Shaping a nanobody against an RNA polymerase sigma factor

The starting design is a 122-residue nanobody that finds no well-defined position on its target, an RNA polymerase sigma factor. All structures and outcomes here are computed predictions, plausible but untested by experiment.

Target: MSRPNDVLGKSDAELVRLSLQNQDNFLFIVQRYETKLLRYIRRISGVSAEDAEDVLQEVFIKVYLKLNDFDPDLKFSSWIYRITHNQVISHYRRLKARPVGLALGENSQLIDSLISSLNLEADVELALLRADIYKVLNRLDEKYREVIVLKYFEDKNYREISDILKKPMGTVGTLLNKAKDKFRAEFERHKDIHVQFL

Starting design: EVQLLESGGGLVQPGGSLRLSCAASGFIYILSAMSWVRQAPGKGPEWVSGIISYNGETYYADSVKGRFTISRDNSKNTLYLQMNSLRAEDTAVYYCAKDRGLRVRRGYFDYRGQGTLVTVSS

Numbering runs sequentially along each chain, with no antibody scheme. Residues belong to the nanobody unless identified as the target's. Each mutant is made from, and compared with, the current lead, initially the starting design.

The mutant Y54W+K98Y has lower predicted affinity. It enlarges an aromatic ring in CDR2 and trades a positive charge for a ring in CDR3. Neither design docks reliably, so contacts cannot explain the difference.

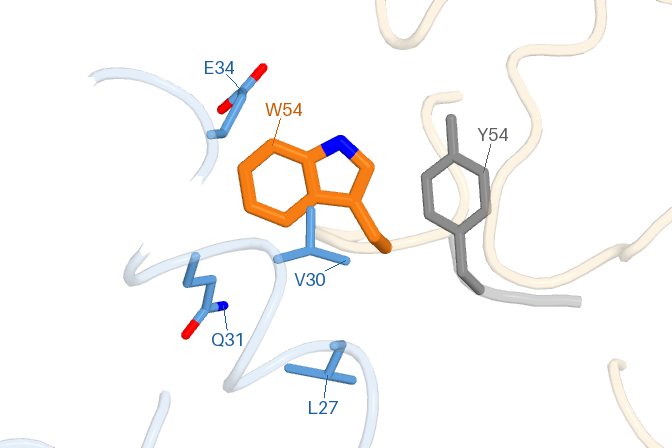
Y54W near target L27, V30, Q31 and E34, with the old side chain gray, the new one orange and target residues blue. Only one of the repeated predictions is pictured each time, with dashes for its possible hydrogen bonds; the discussion ignores those that don't recur across predictions.

Y54K+N55T+R100K is predicted to bind worse. CDR2 exchanges a ring for a charge and an amide for a hydroxyl, while position 100 stays positive. The placement remains uncertain, and no single edit can be blamed.

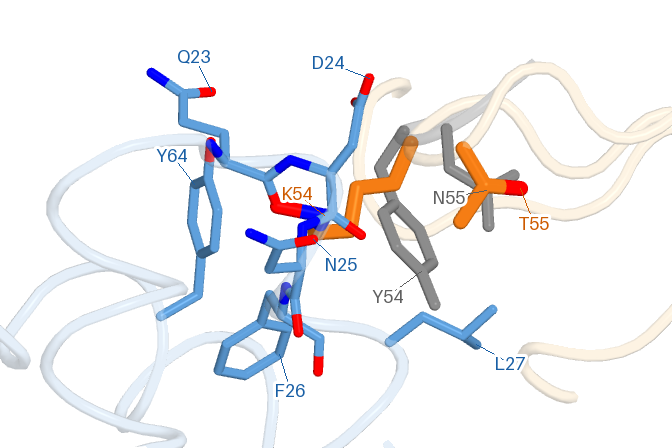
Y54K+N55T near target Q23, D24, L27 and Y64, with the old binder overlaid on the new pose.

With Y54M+R103V+R105E, predicted affinity falls. A flexible methionine replaces the tyrosine, and CDR3 gives up two arginines while acquiring an acid. There is still no dependable interface to interpret.

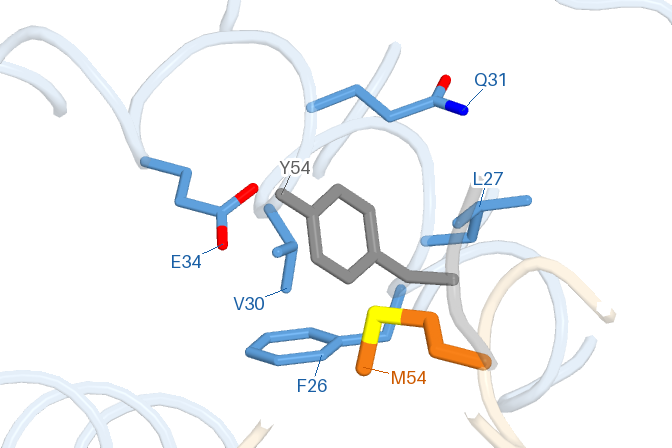
Y54M beside target F26, L27, V30, Q31 and E34.

L31F is expected to hurt. This CDR1 position stays hydrophobic but becomes bulkier, so shape may matter, although no trustworthy pose supports that inference. The starting design remains the current lead.

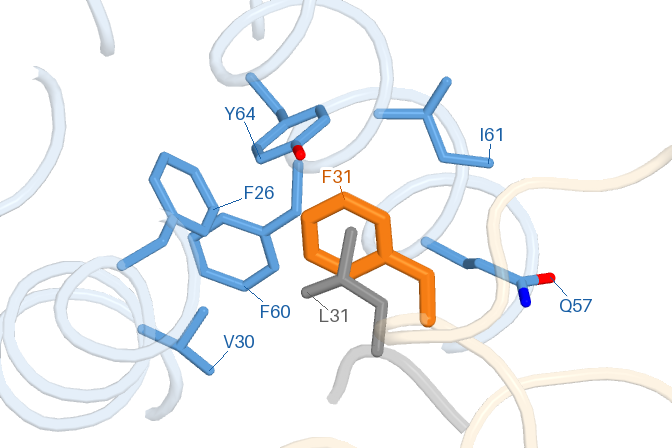
L31F among target F26, Q57, F60 and I61.

S53R+F109Y raises predicted affinity and becomes the current lead. The nanobody now settles against the target's helices, where R53 in CDR2 forms a salt bridge with target E34. Y109 in CDR3 makes no lasting contact. The charge pair is a plausible source of the gain, but the two edits are not tested separately.

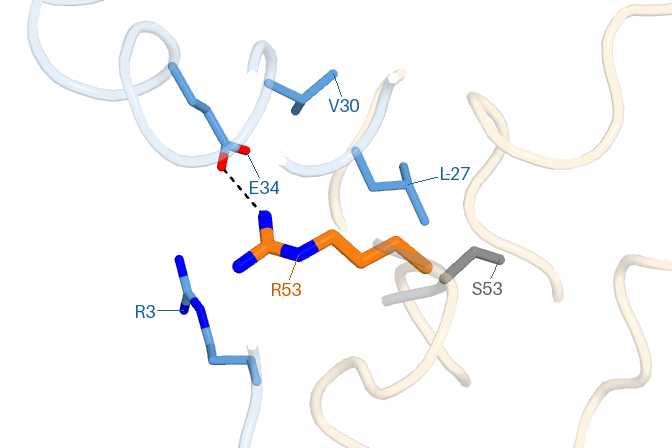
S53R with target R3, L27, V30 and E34.

L102M leaves predicted affinity about the same and is not kept. In CDR3, leucine rests against target E34, L56, Q57 and F60, whereas methionine rests on F60 alone. A hydrophobic side chain that reaches this ring may be sufficient.

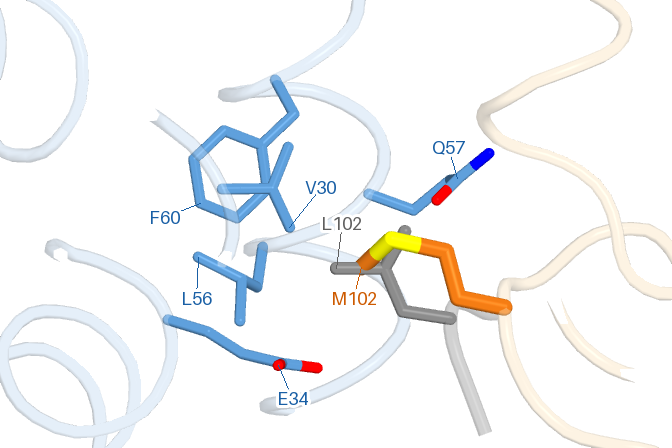
L102M facing target E34, L56, Q57 and F60.

I28W+L102M is predicted to bind far worse. In the current lead, I28 in CDR1 nestles against target I61, Y64 and L65, and L102 lies on the patch around target F60. The mutant loses its defined placement. Since L102M alone is neutral, tryptophan is the likely cause, perhaps because it is too large for this spot.

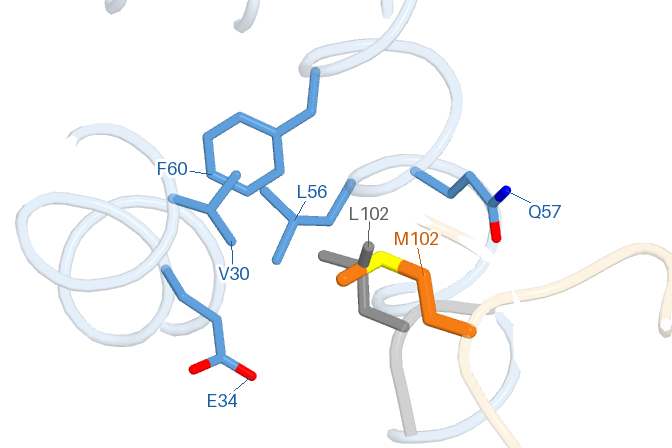
The L102M edit of this pair, near target V30, E34, L56, Q57 and F60.

Predicted affinity rises with I30L+I52N+R53S, and all three edits carry forward. I30 only grazes target Q23, D24, F26, L27 and Y64, while L30 sits firmly on target L27. Position 52 makes no stable contact before or after. S53 gives up the bridge to target E34 and just brushes L27, so that bridge is dispensable here. Elsewhere, S32 gains a hydrogen bond to target Q57, and Y54 shifts from target L27 to V30. Better hydrophobic seating may outweigh the lost charge pair.

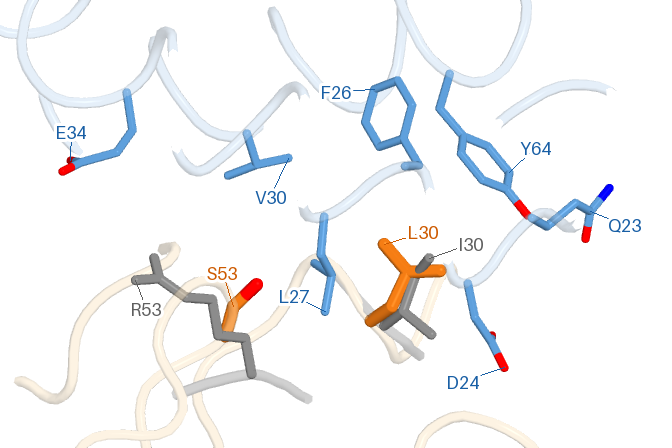
I30L+R53S with target Q23, F26, L27, E34 and Y64.

L31D+S53R sends predicted affinity sharply down. L31 had lain among target F26, F60 and I61, its backbone hydrogen-bonded to target Q57, with S53 skimming target L27. Now no pose is reliable. R53 was tolerated earlier, so suspicion falls on aspartate, whose charge would be costly to bury among nonpolar side chains.

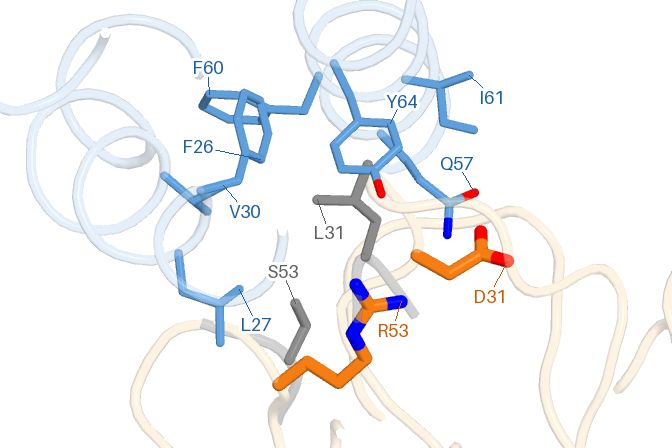
L31D+S53R overlaid on the earlier design's pose, near target F26, L27, F60 and I61.

For L30F+R106G+Y108N, predicted affinity is essentially unchanged, and the current lead stands. F30 reaches beyond target L27 to Q23, F26 and Y64. Position 106 stays out of steady contact, and N108 loses tyrosine's contact with target E50. Target Q57 exchanges its hydrogen bond with S32 for one with the G101 backbone, and also meets L102. These gains and losses may cancel.

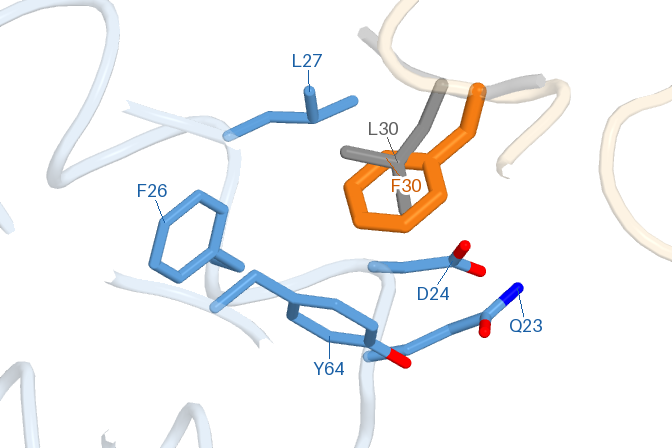
L30F beside target Q23, D24, F26, L27 and Y64.

Y108D is expected to help, and it joins the current lead. The tyrosine in CDR3 had leaned on target E50, but aspartate has no steady partner. The hydrogen bond to target Q57 again passes from S32 to the G101 backbone. The loop may settle more favorably, but the previous mutant shows the same switch without a gain, so contacts do not fully explain this result.

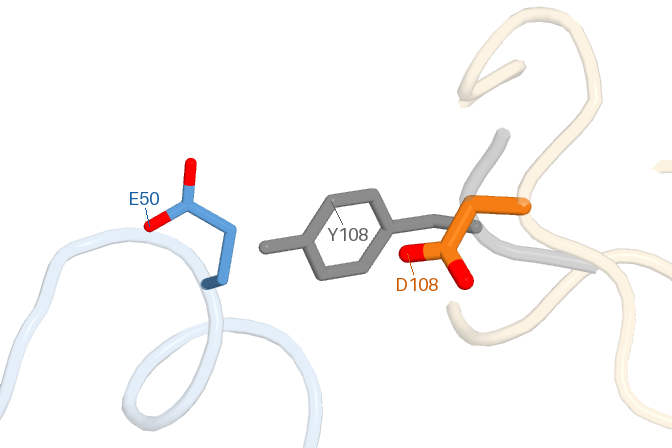
Y108D and target E50.

S53I lowers predicted affinity and is set aside. Serine's light touch on target L27 disappears, and isoleucine finds no stable contact, although R105 gains a salt bridge to target E53. A hydrophobic side chain left without a partner may be the cost.

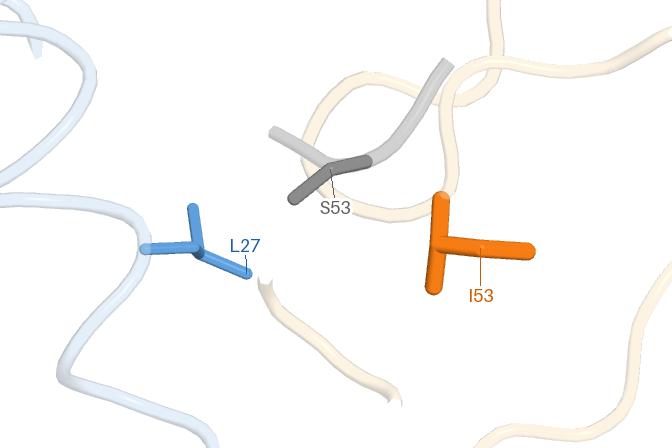
S53I and target L27.

Predicted affinity is far lower for L30K+L102R+R103V. Beforehand, L30 touches target L27 and Y64, L102 covers target L56, Q57 and F60, and R103 pairs with target E34 and E53. Afterward the nanobody has no clear seat. Charging two hydrophobic contacts and removing the salt bridges could each contribute.

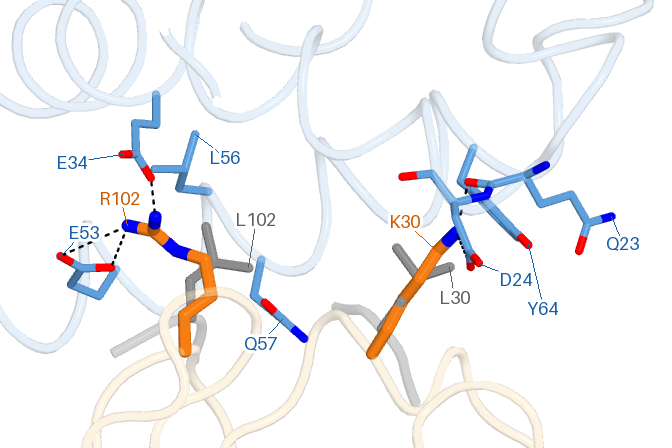
L30K+L102R near target Q23, E34, E53, L56, Q57 and Y64.

N52S+S53I+L102M is predicted to bind better and becomes the current lead. Position 52 still has no steady contact, I53 now presses on target L27, and M102 retains leucine's contacts with target L56, Q57 and F60. I28 lets go of target I61 and L65, and Y54 of target V30. Singly, S53I was unfavorable and L102M neutral in an earlier lead, which suggests that the edits depend on context. Serine at 52 might let isoleucine reach the target.

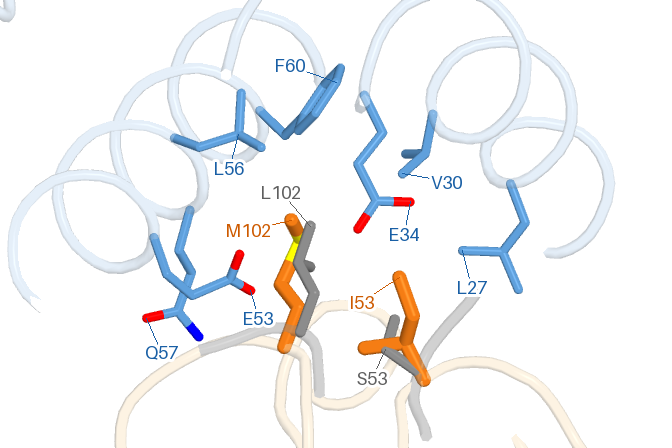
S53I+L102M with target L27, V30, L56, Q57 and F60.

With L30A+L31I, predicted affinity falls steeply. L30 spans target Q23, F26, L27 and Y64, but alanine scarcely reaches L27. I31 preserves the contacts with target F26, F60 and I61 and the backbone bond to Q57. The lost bulk at 30 is therefore the likelier cause. New contacts from I28 to target I61 and from M102 to target E34 do not compensate.

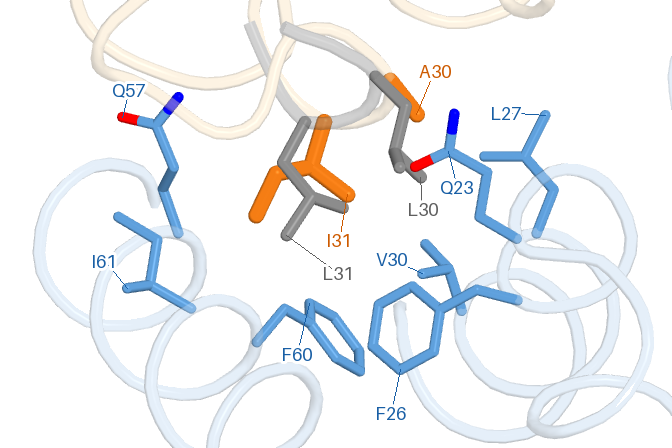
L30A+L31I among target Q23, F26, L27, F60 and I61.

I28P+L30I+L31V is expected to hurt. Position 28 moves from target Y64 to I61, and position 30 trades target F26 for D24. The shorter V31 keeps target F26, I61 and the backbone bond to Q57, but misses F60. Each edit gives up contact with an aromatic ring, which may explain why staying nonpolar is insufficient.

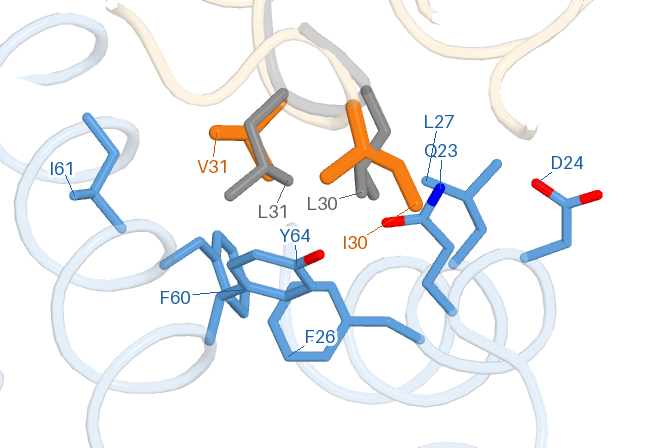
L30I+L31V near target D24, F26, L27, F60, I61 and Y64.

Y54T+R100Y+R105L has much lower predicted affinity. Y54 had rested on target Q31 and hydrogen-bonded to E34. Both arginines had formed salt bridges with target D54, and R105 also lay against target E50 and bonded to its backbone. None of the replacements holds a contact. I28 regains target I61 and L65, but the loss of so much polar pairing probably dominates.

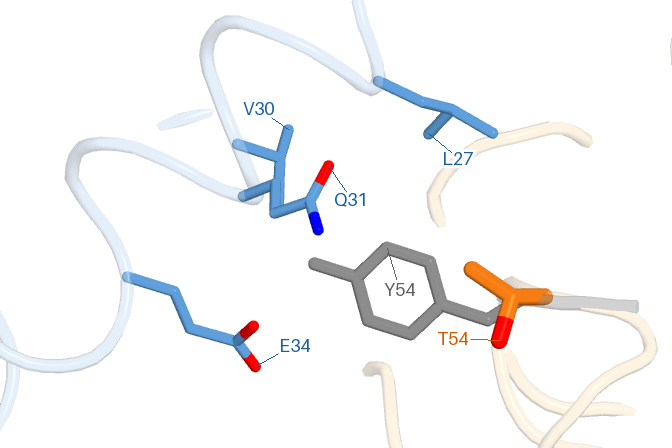
Y54T beside target L27, V30, Q31 and E34.

The best design overall is the lead established by N52S+S53I+L102M. It differs from the start by I30L+I52S+S53I+L102M+Y108D+F109Y, is predicted to bind far better, and has a confidently modelled interface.

Final design: EVQLLESGGGLVQPGGSLRLSCAASGFIYLLSAMSWVRQAPGKGPEWVSGISIYNGETYYADSVKGRFTISRDNSKNTLYLQMNSLRAEDTAVYYCAKDRGMRVRRGDYDYRGQGTLVTVSS

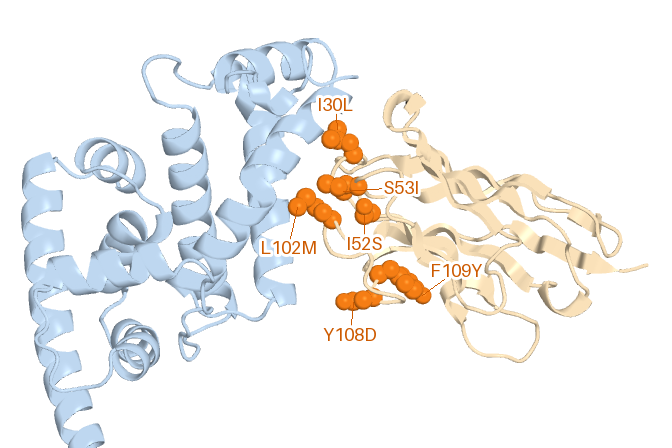
The final complex, with the target pale blue, the nanobody pale orange and side chains that differ from the start as orange spheres.

The predictions favor a binder that covers the hydrophobic face of these helices with medium-sized nonpolar side chains. L30 and L31 are central, together covering target F26, L27, F60, I61 and Y64. I28 adds contact with target Y64, and leucine or methionine at 102 reaches target F60. I53 can engage target L27, though it is favored only alongside S52 and M102.

Around this core, the predictions favor polar partners for the target's acids: R100 and R105 for target D54, and R103 and the Y54 hydroxyl for target E34. The backbones of L31 and G101 hold target Q57, and framework N74 bonds to target Q23 and D24. Aspartate is preferred to tyrosine at 108 despite making no steady contact. The changes to avoid, mostly inferred from combined edits, are charges at 30, 31 or 102, large rings at 28 or 31, shorter side chains at 30 or 31, and removal of the tyrosine and arginines that meet the acidic rim.